Substitutions in a nanobody against a Microbulbifer cysteine methyltransferase

The target is a cysteine methyltransferase from Microbulbifer, or possibly one domain of it: MLTAICQVLARIPVGHVITYGDLAAMAGYPRAARRAGQALRQLPADTTLPWHRVINAQGRISVPEPAAGRQRERLEQEGVIAIGGRIDLARFRWQP

The starting nanobody, numbered sequentially rather than by an antibody scheme: QVQLQESGGGLVQAGGSLRLSCAASGSNFIMLLTGWYRQAPGKQRELLASIARGGITDYADSVKDRFTISRDNAKNTVYLQINSLKPEDTAVYYCNSIIRSSSGEISEYWGQGTQVTVSS

A model of the two together, with the target as the first chain:
Amino acid sequence: MLTAICQVLARIPVGHVITYGDLAAMAGYPRAARRAGQALRQLPADTTLPWHRVINAQGRISVPEPAAGRQRERLEQEGVIAIGGRIDLARFRWQP
Amino acid sequence: QVQLQESGGGLVQAGGSLRLSCAASGSNFIMLLTGWYRQAPGKQRELLASIARGGITDYADSVKDRFTISRDNAKNTVYLQINSLKPEDTAVYYCNSIIRSSSGEISEYWGQGTQVTVSS
């Protein structure tokens, strides 16, 4: 699972996001969104993979602080902006 | 309070060019994401181009060969160069910006729009 997850992560374009459900399905594990999220926590702290481009189905950053703040800042540099804590998935969701 | 002012619209012959400007004014703010939209009568509003705080640009496929978005940070102004204009480009063009205020609040702002009319 982790290898397939990393392959999908590497493909997410700058300025776009996917949900944990999208990540799981694209990695070949449909209906495994929670497990995909758990796999992301196994990534090294210094990873260059774009884990910051994965958010929940409501368009929100769901990891605890301080990681939430780091994710928000990285997304903001790419033009992915949360208003009232919500990212507009209709606008920013990657549809390969 | 931030205000967006579009300018540069007008009447132009097919094949011509215009440069649209979107100037943001107000006290202490950061433009996080600024984009240009257009809406022709009876049509849905469409996103044409955007530029992020980090400088990354994105374009709709329909315009990427003819339109260029750019930014002048010193003037808090975002430009849309629109080349090789066609009658089908006739629309009201709107600037939109997501802006962080000095208090840290993030809000979305729209300009009033500028008319672009392309004659054949």

All structures and binding outcomes here are computational estimates, and none has been measured.

The first mutant, I106L, ranks worse than the starting design, which stays the incumbent. In the binder's CDR3, I106 rests against the target's I81, whereas the leucine mutant cannot be placed reliably on the target. The two side chains are equally large and similarly greasy, so the difference probably lies in shape.

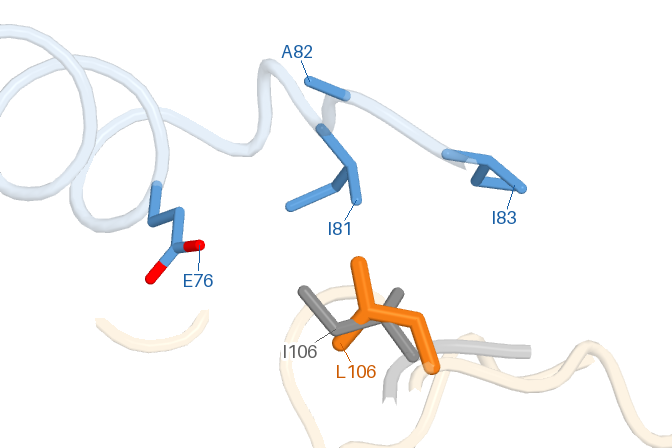
I106L beside target residues E76, I81, A82 and I83, with the old side chain in gray, the new one in orange and the target in blue. Here and below, any dashes link polar atoms that lie close in one sampled model; the description keeps to bonds found in a majority of the models.

With N96L, the modelled interface deteriorates. N96, in CDR3, only grazes the target's R91, and the mutant's position on the target is uncertain. Leucine cannot hydrogen bond through its side chain and may be a poor neighbor for arginine, though so faint a contact explains little.

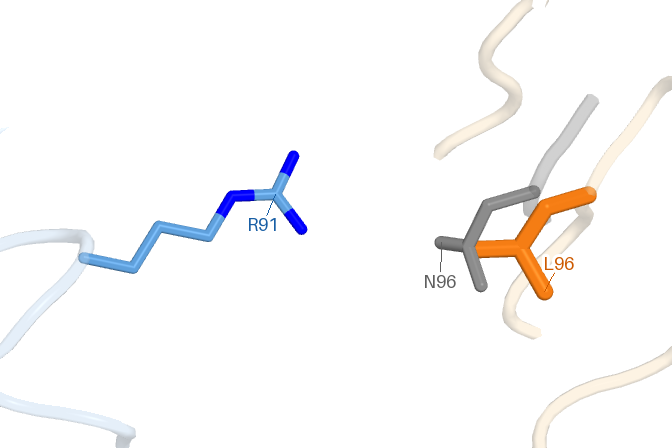
N96L with the target's R91.

Combining L33F, S50H and I98P is predicted to be severely damaging. In the incumbent, L33 in CDR1 lies against the target's G79 and F92, S50 in CDR2 brushes R91, and I98 in CDR3 covers I81 and I83. The mutant has no dependable binding geometry. Larger rings at 33 and 50 could crowd the interface, and proline could distort the backbone at 98, but these effects cannot be separated.

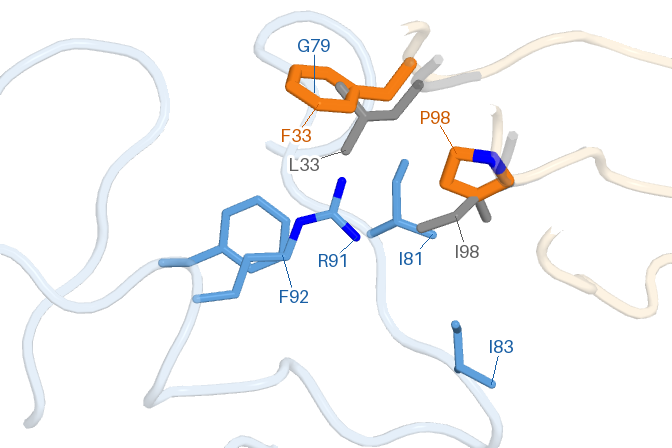
L33F and I98P with target residues G79, I81, I83, R91 and F92.

I106M is expected to reduce affinity. Isoleucine's contact with the target's I81 again gives way to an uncertain complex. Methionine is hydrophobic but longer and more flexible, which suggests that greasiness alone is not enough here.

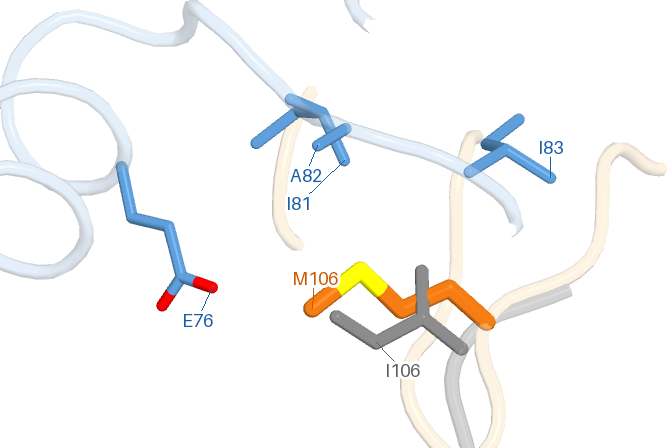
I106M with target residues E76, I81, A82 and I83.

G54S improves the modelled interface and becomes the incumbent. In CDR2, G54 makes a backbone-to-backbone hydrogen bond with the target's Q77. Serine also bonds to the Q77 backbone and now nestles against that residue, while the binder's A52 loosens its contact with the target's E78. A small polar side chain seems to add a snug fit without costing the hydrogen bond.

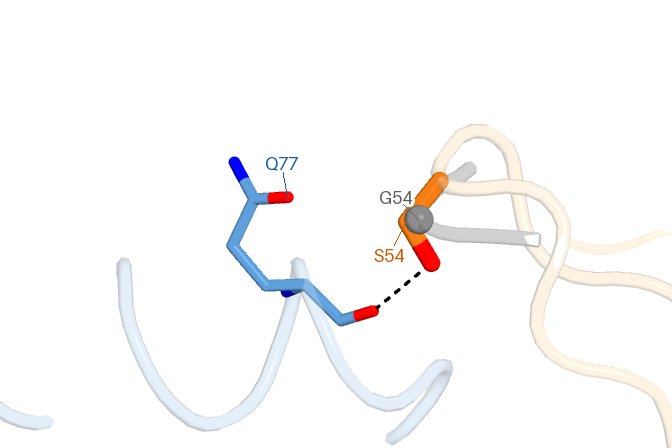
G54S with the target's Q77.

The mutant carrying L32I, S54I and R100Y ranks far worse. The incumbent's L32, in CDR1, sits against the target's E76 and I81, S54 bonds to Q77, and R100, in CDR3, forms a salt bridge with E76. No trustworthy arrangement emerges for the mutant. It gives up a hydroxyl at 54 and a positive charge at 100 while reshaping 32, and any of these could contribute.

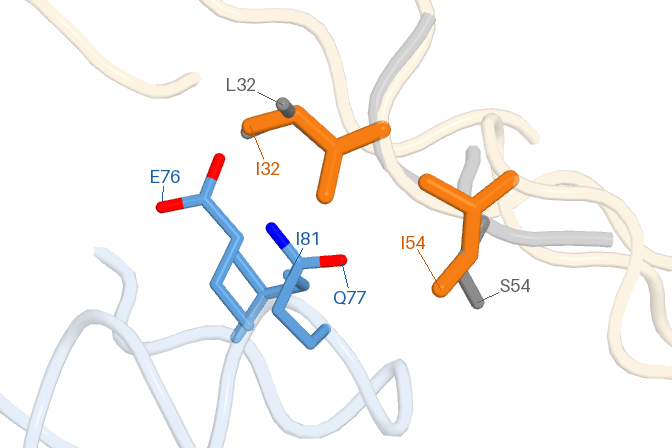
L32I and S54I with target residues E76, Q77 and I81, the mutant laid onto the earlier design's pose.

S54K is predicted to be damaging. Lysine still leans on the target's Q77, but the hydrogen bond to its backbone disappears. The long side chain may be unable to sit as close as serine does, so S54 stays.

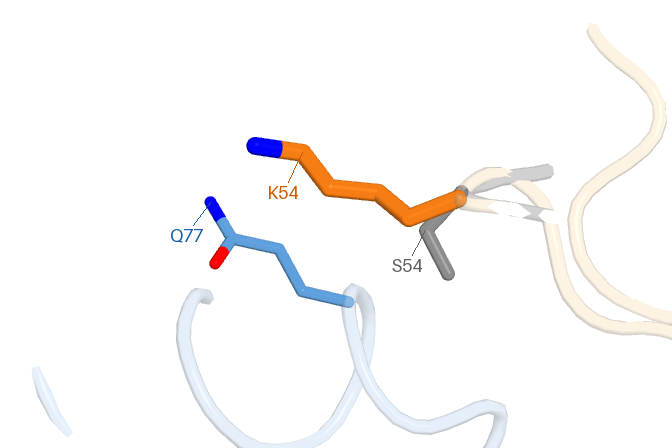
S54K with the target's Q77.

The modelled interface also deteriorates with I56Q. Both isoleucine and glutamine at this CDR2 position touch the target's V14, but in the mutant the binder's L32 loses contact with the target's E76. A polar amide is probably a poorer partner for valine, and the change at L32 hints at a small rearrangement beyond the substituted site.

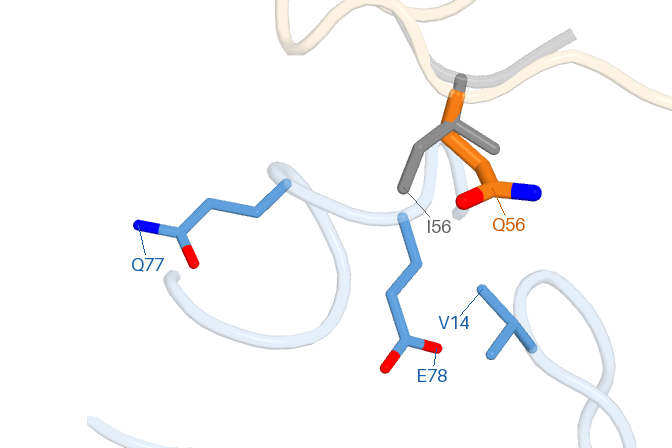
I56Q with target residues V14, Q77 and E78.

L32V is expected to reduce affinity sharply. Leucine spans the target's E76 and I81, while the valine mutant finds no well-defined placement. Valine is one carbon shorter and branches nearer the backbone, so it may not reach across the same surface.

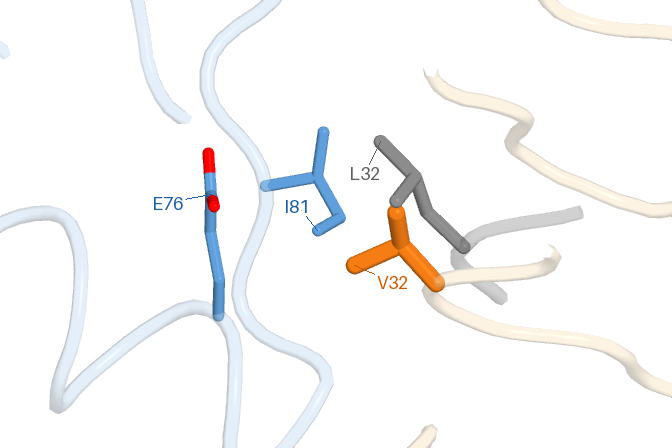
L32V with target residues E76 and I81.

Together, M31E, I98Y and S101G are predicted to be highly advantageous, and all three pass into the new incumbent. Position 31 in CDR1 and position 101 in CDR3 have no consistent target contact before or after. Y98 keeps isoleucine's contacts with the target's I81 and I83 and extends to F92, and the binder's L33 now reaches I81 too. A broad aromatic ring plausibly suits this hydrophobic patch, although the mutant does not isolate its contribution from those of the other substitutions.

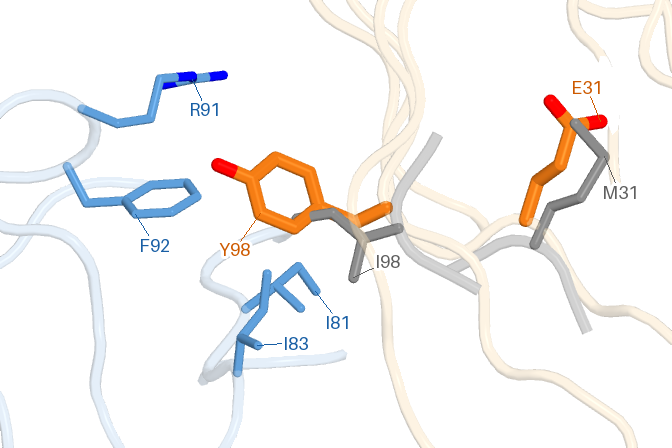
I98Y and M31E with target residues I81, I83, R91 and F92.

R100H ranks far worse than this incumbent. The salt bridge to the target's E76 vanishes, and histidine makes no lasting contact in its place. Being shorter and mostly uncharged at neutral pH, it likely lacks both the reach and the charge that let arginine pair with glutamate.

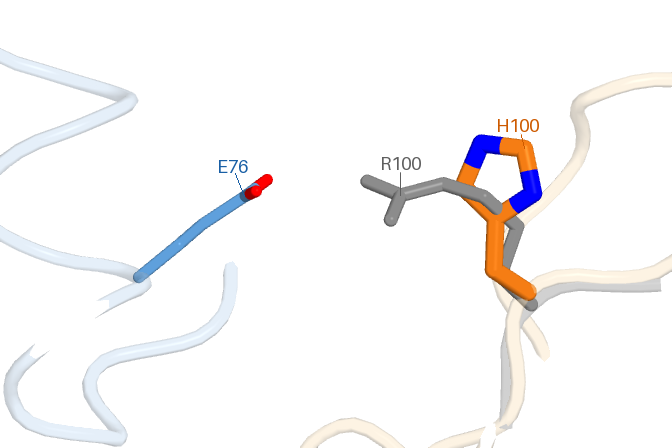
R100H with the target's E76.

When L32V is made in the current background, the modelled interface deteriorates badly. Valine keeps the contact with the target's I81 but loses E76, and the binder's Y98 parts from the target's F92. This supports the idea that valine is too short, and suggests that L32 also helps hold the neighboring contacts in register.

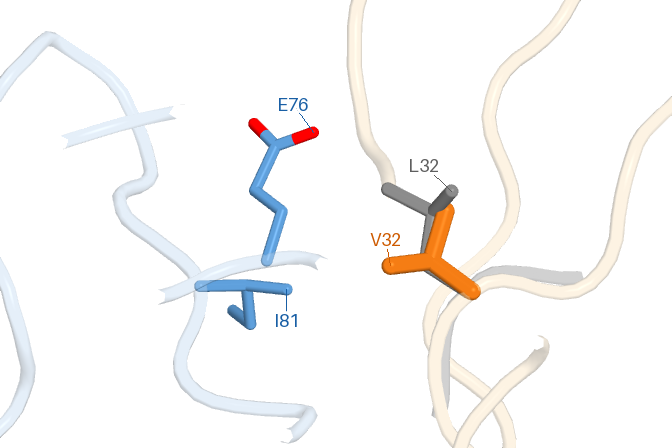
L32V with target residues E76 and I81.

L33N is predicted to be very damaging. L33 lies among the target's G79, I81 and F92, and with asparagine there the complex is no longer convincingly modelled. Asparagine is close to leucine in size, so the likely problem is a polar amide pressed against a surface with few hydrogen bonding partners.

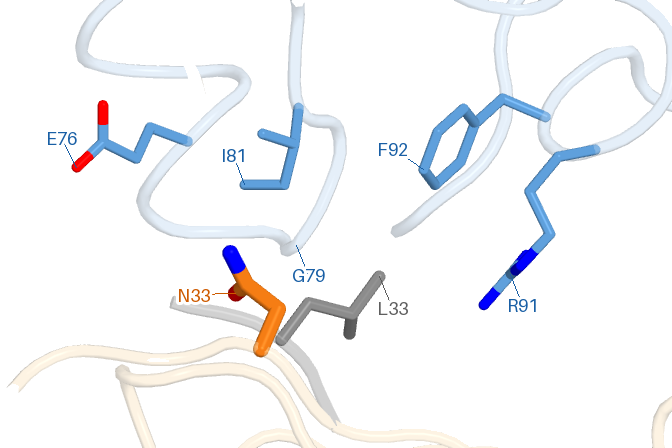
L33N with target residues E76, G79, I81, R91 and F92, the mutant laid onto the earlier design's pose.

The combination of L33V, D58N and Y98V is expected to reduce affinity greatly. In the incumbent, L33 and Y98 share the target's I81 and F92, while D58 in CDR2 just skims H16. The mutant's orientation on the target is unresolved. Shrinking two side chains over the same hydrophobic patch could leave it poorly covered, but this result cannot be assigned to any one substitution.

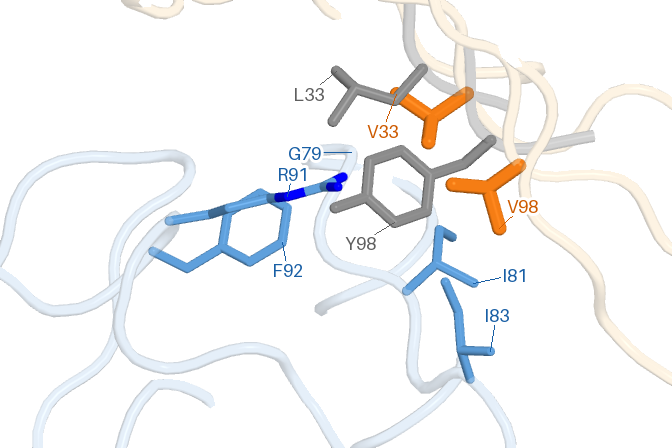
L33V and Y98V with target residues G79, I81, I83, R91 and F92.

I106P is predicted to be tolerated, ranking about level with the incumbent, and is not carried forward. Proline keeps the contact with the target's I81. The binder's E105 gains a hydrogen bond to the backbone of the target's G84, while L33 loses touch with I81, and these changes may offset each other. Compact side chains may fit position 106 better than leucine or methionine, though those were tried in an earlier background.

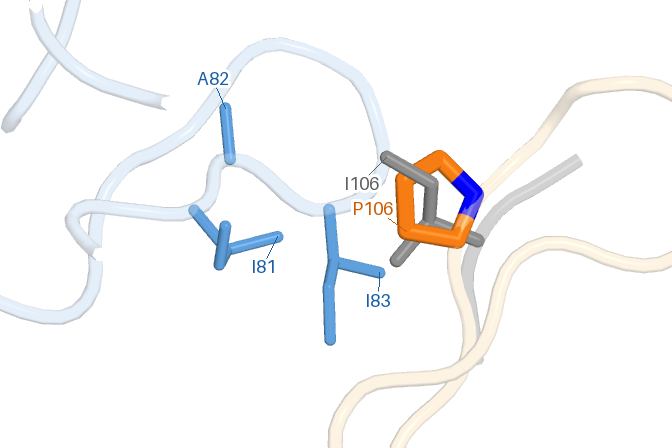
I106P with target residues I81, A82 and I83.

With Y98T, the modelled interface deteriorates steeply. Tyrosine stretches over the target's I81, I83 and F92, whereas the threonine mutant has no reliable fit. Threonine keeps a hydroxyl but offers much less nonpolar surface than either tyrosine or the original isoleucine, which points to hydrophobic bulk as the requirement.

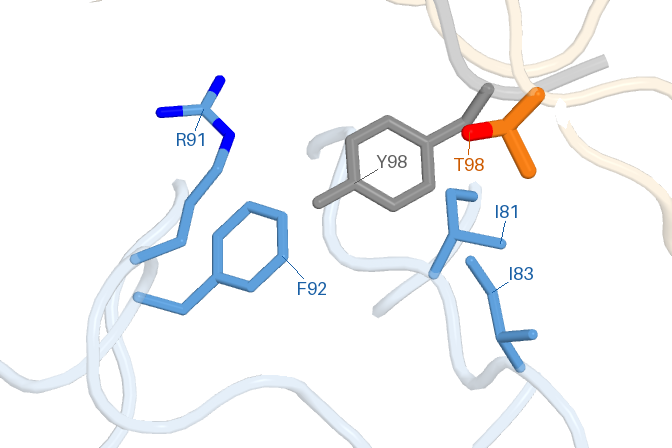
Y98T with target residues I81, I83, R91 and F92.

On its own, D58N is expected to enhance affinity, and it joins the incumbent. Aspartate only brushes the target's H16, and asparagine lightly touches V14 and G15 as well. Removing a negative charge at the rim may help, but such faint contacts do not settle the reason. The result also suggests that the valines were the trouble in the earlier mutant containing D58N.

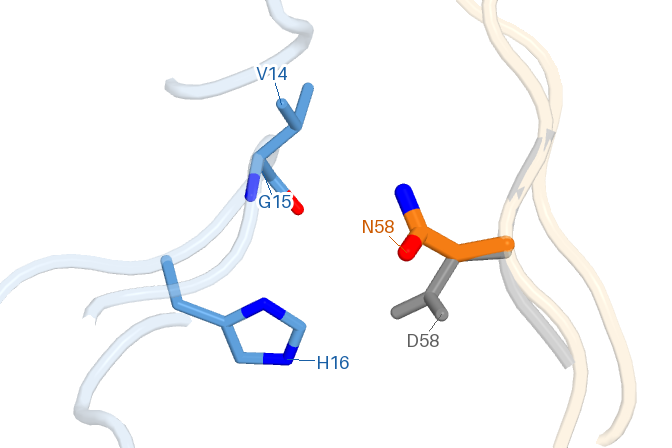
D58N with target residues V14, G15 and H16.

L32M, S50Y and S107E together rank far worse. Methionine at 32 holds on to the target's I81 but not E76. Tyrosine at 50 grazes G15 and E78 in addition to the R91 that serine brushed, without making a firm contact. In CDR3, glutamate at 107 loses serine's slight touch on I83. The missing E76 contact echoes L32V, though the other substitutions may share the responsibility.

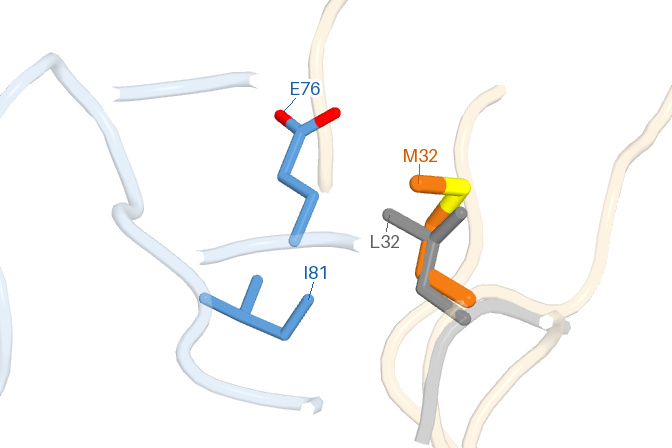
L32M with target residues E76 and I81.

The mutant with A52N, S54Q and N58L, all in CDR2, is predicted to be strongly damaging. Alanine at 52 lightly touches the target's Q77, E78 and G79, and asparagine settles against G79. Glutamine at 54 loses the backbone hydrogen bond and scarcely meets Q77, while leucine at 58 retains only a faint contact with H16. The whole nanobody shifts, and its L32 separates from the target's E76. The added bulk may push the loop out of place, but no single substitution can be blamed.

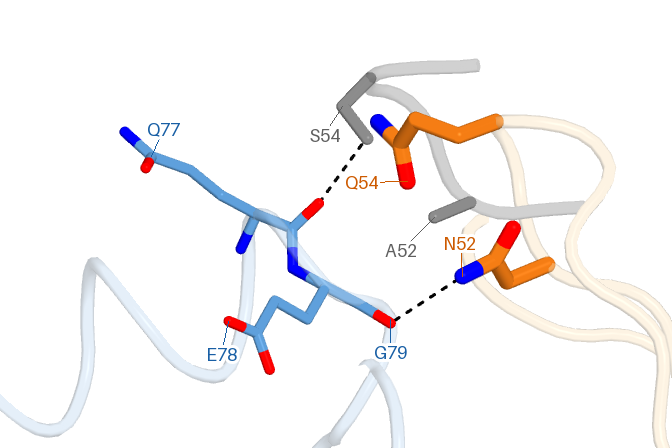
A52N and S54Q with target residues Q77, E78 and G79.

The best design overall carries M31E, G54S, D58N, I98Y and S101G. It ranks far better than the start, and its interface is predicted with confidence: QVQLQESGGGLVQAGGSLRLSCAASGSNFIELLTGWYRQAPGKQRELLASIARSGITNYADSVKDRFTISRDNAKNTVYLQINSLKPEDTAVYYCNSYIRGSSGEISEYWGQGTQVTVSS

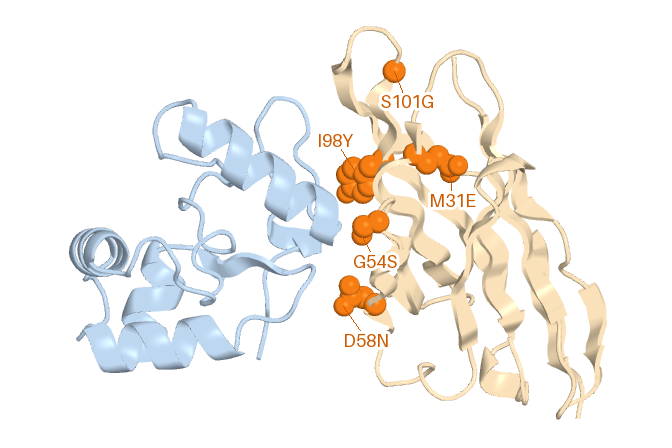
The whole final complex, with the target in pale blue, the binder in pale orange and the side chains that differ from the start as orange spheres.

The predictions favor a binder that covers the target's hydrophobic patch at I81, I83 and F92 with well-fitted side chains. That means leucine at 32, reaching both E76 and I81, leucine at 33 against G79, I81 and F92, and a large hydrophobic residue at 98, where tyrosine appears in the best design. Position 106, also on I81, suits isoleucine or proline.

Around that patch, the models favor arginine at 100 for the salt bridge to the target's E76, serine at 54 for the hydrogen bond to the Q77 backbone, isoleucine at 56 against V14, and neutral asparagine at 58 near H16. The framework's Y37 hydrogen bonds to the target's R91 and L47 rests against it, though neither was varied.

The changes predicted to be worth avoiding are shortening 32, putting small polar residues at 33 or 98, removing the charge at 100, and placing a long side chain at 54 or a polar one at 56. Leucine at 96 and leucine or methionine at 106 are also disfavored. Even substitutions that look conservative can be costly in these models, so shape appears to matter as much as hydrophobicity.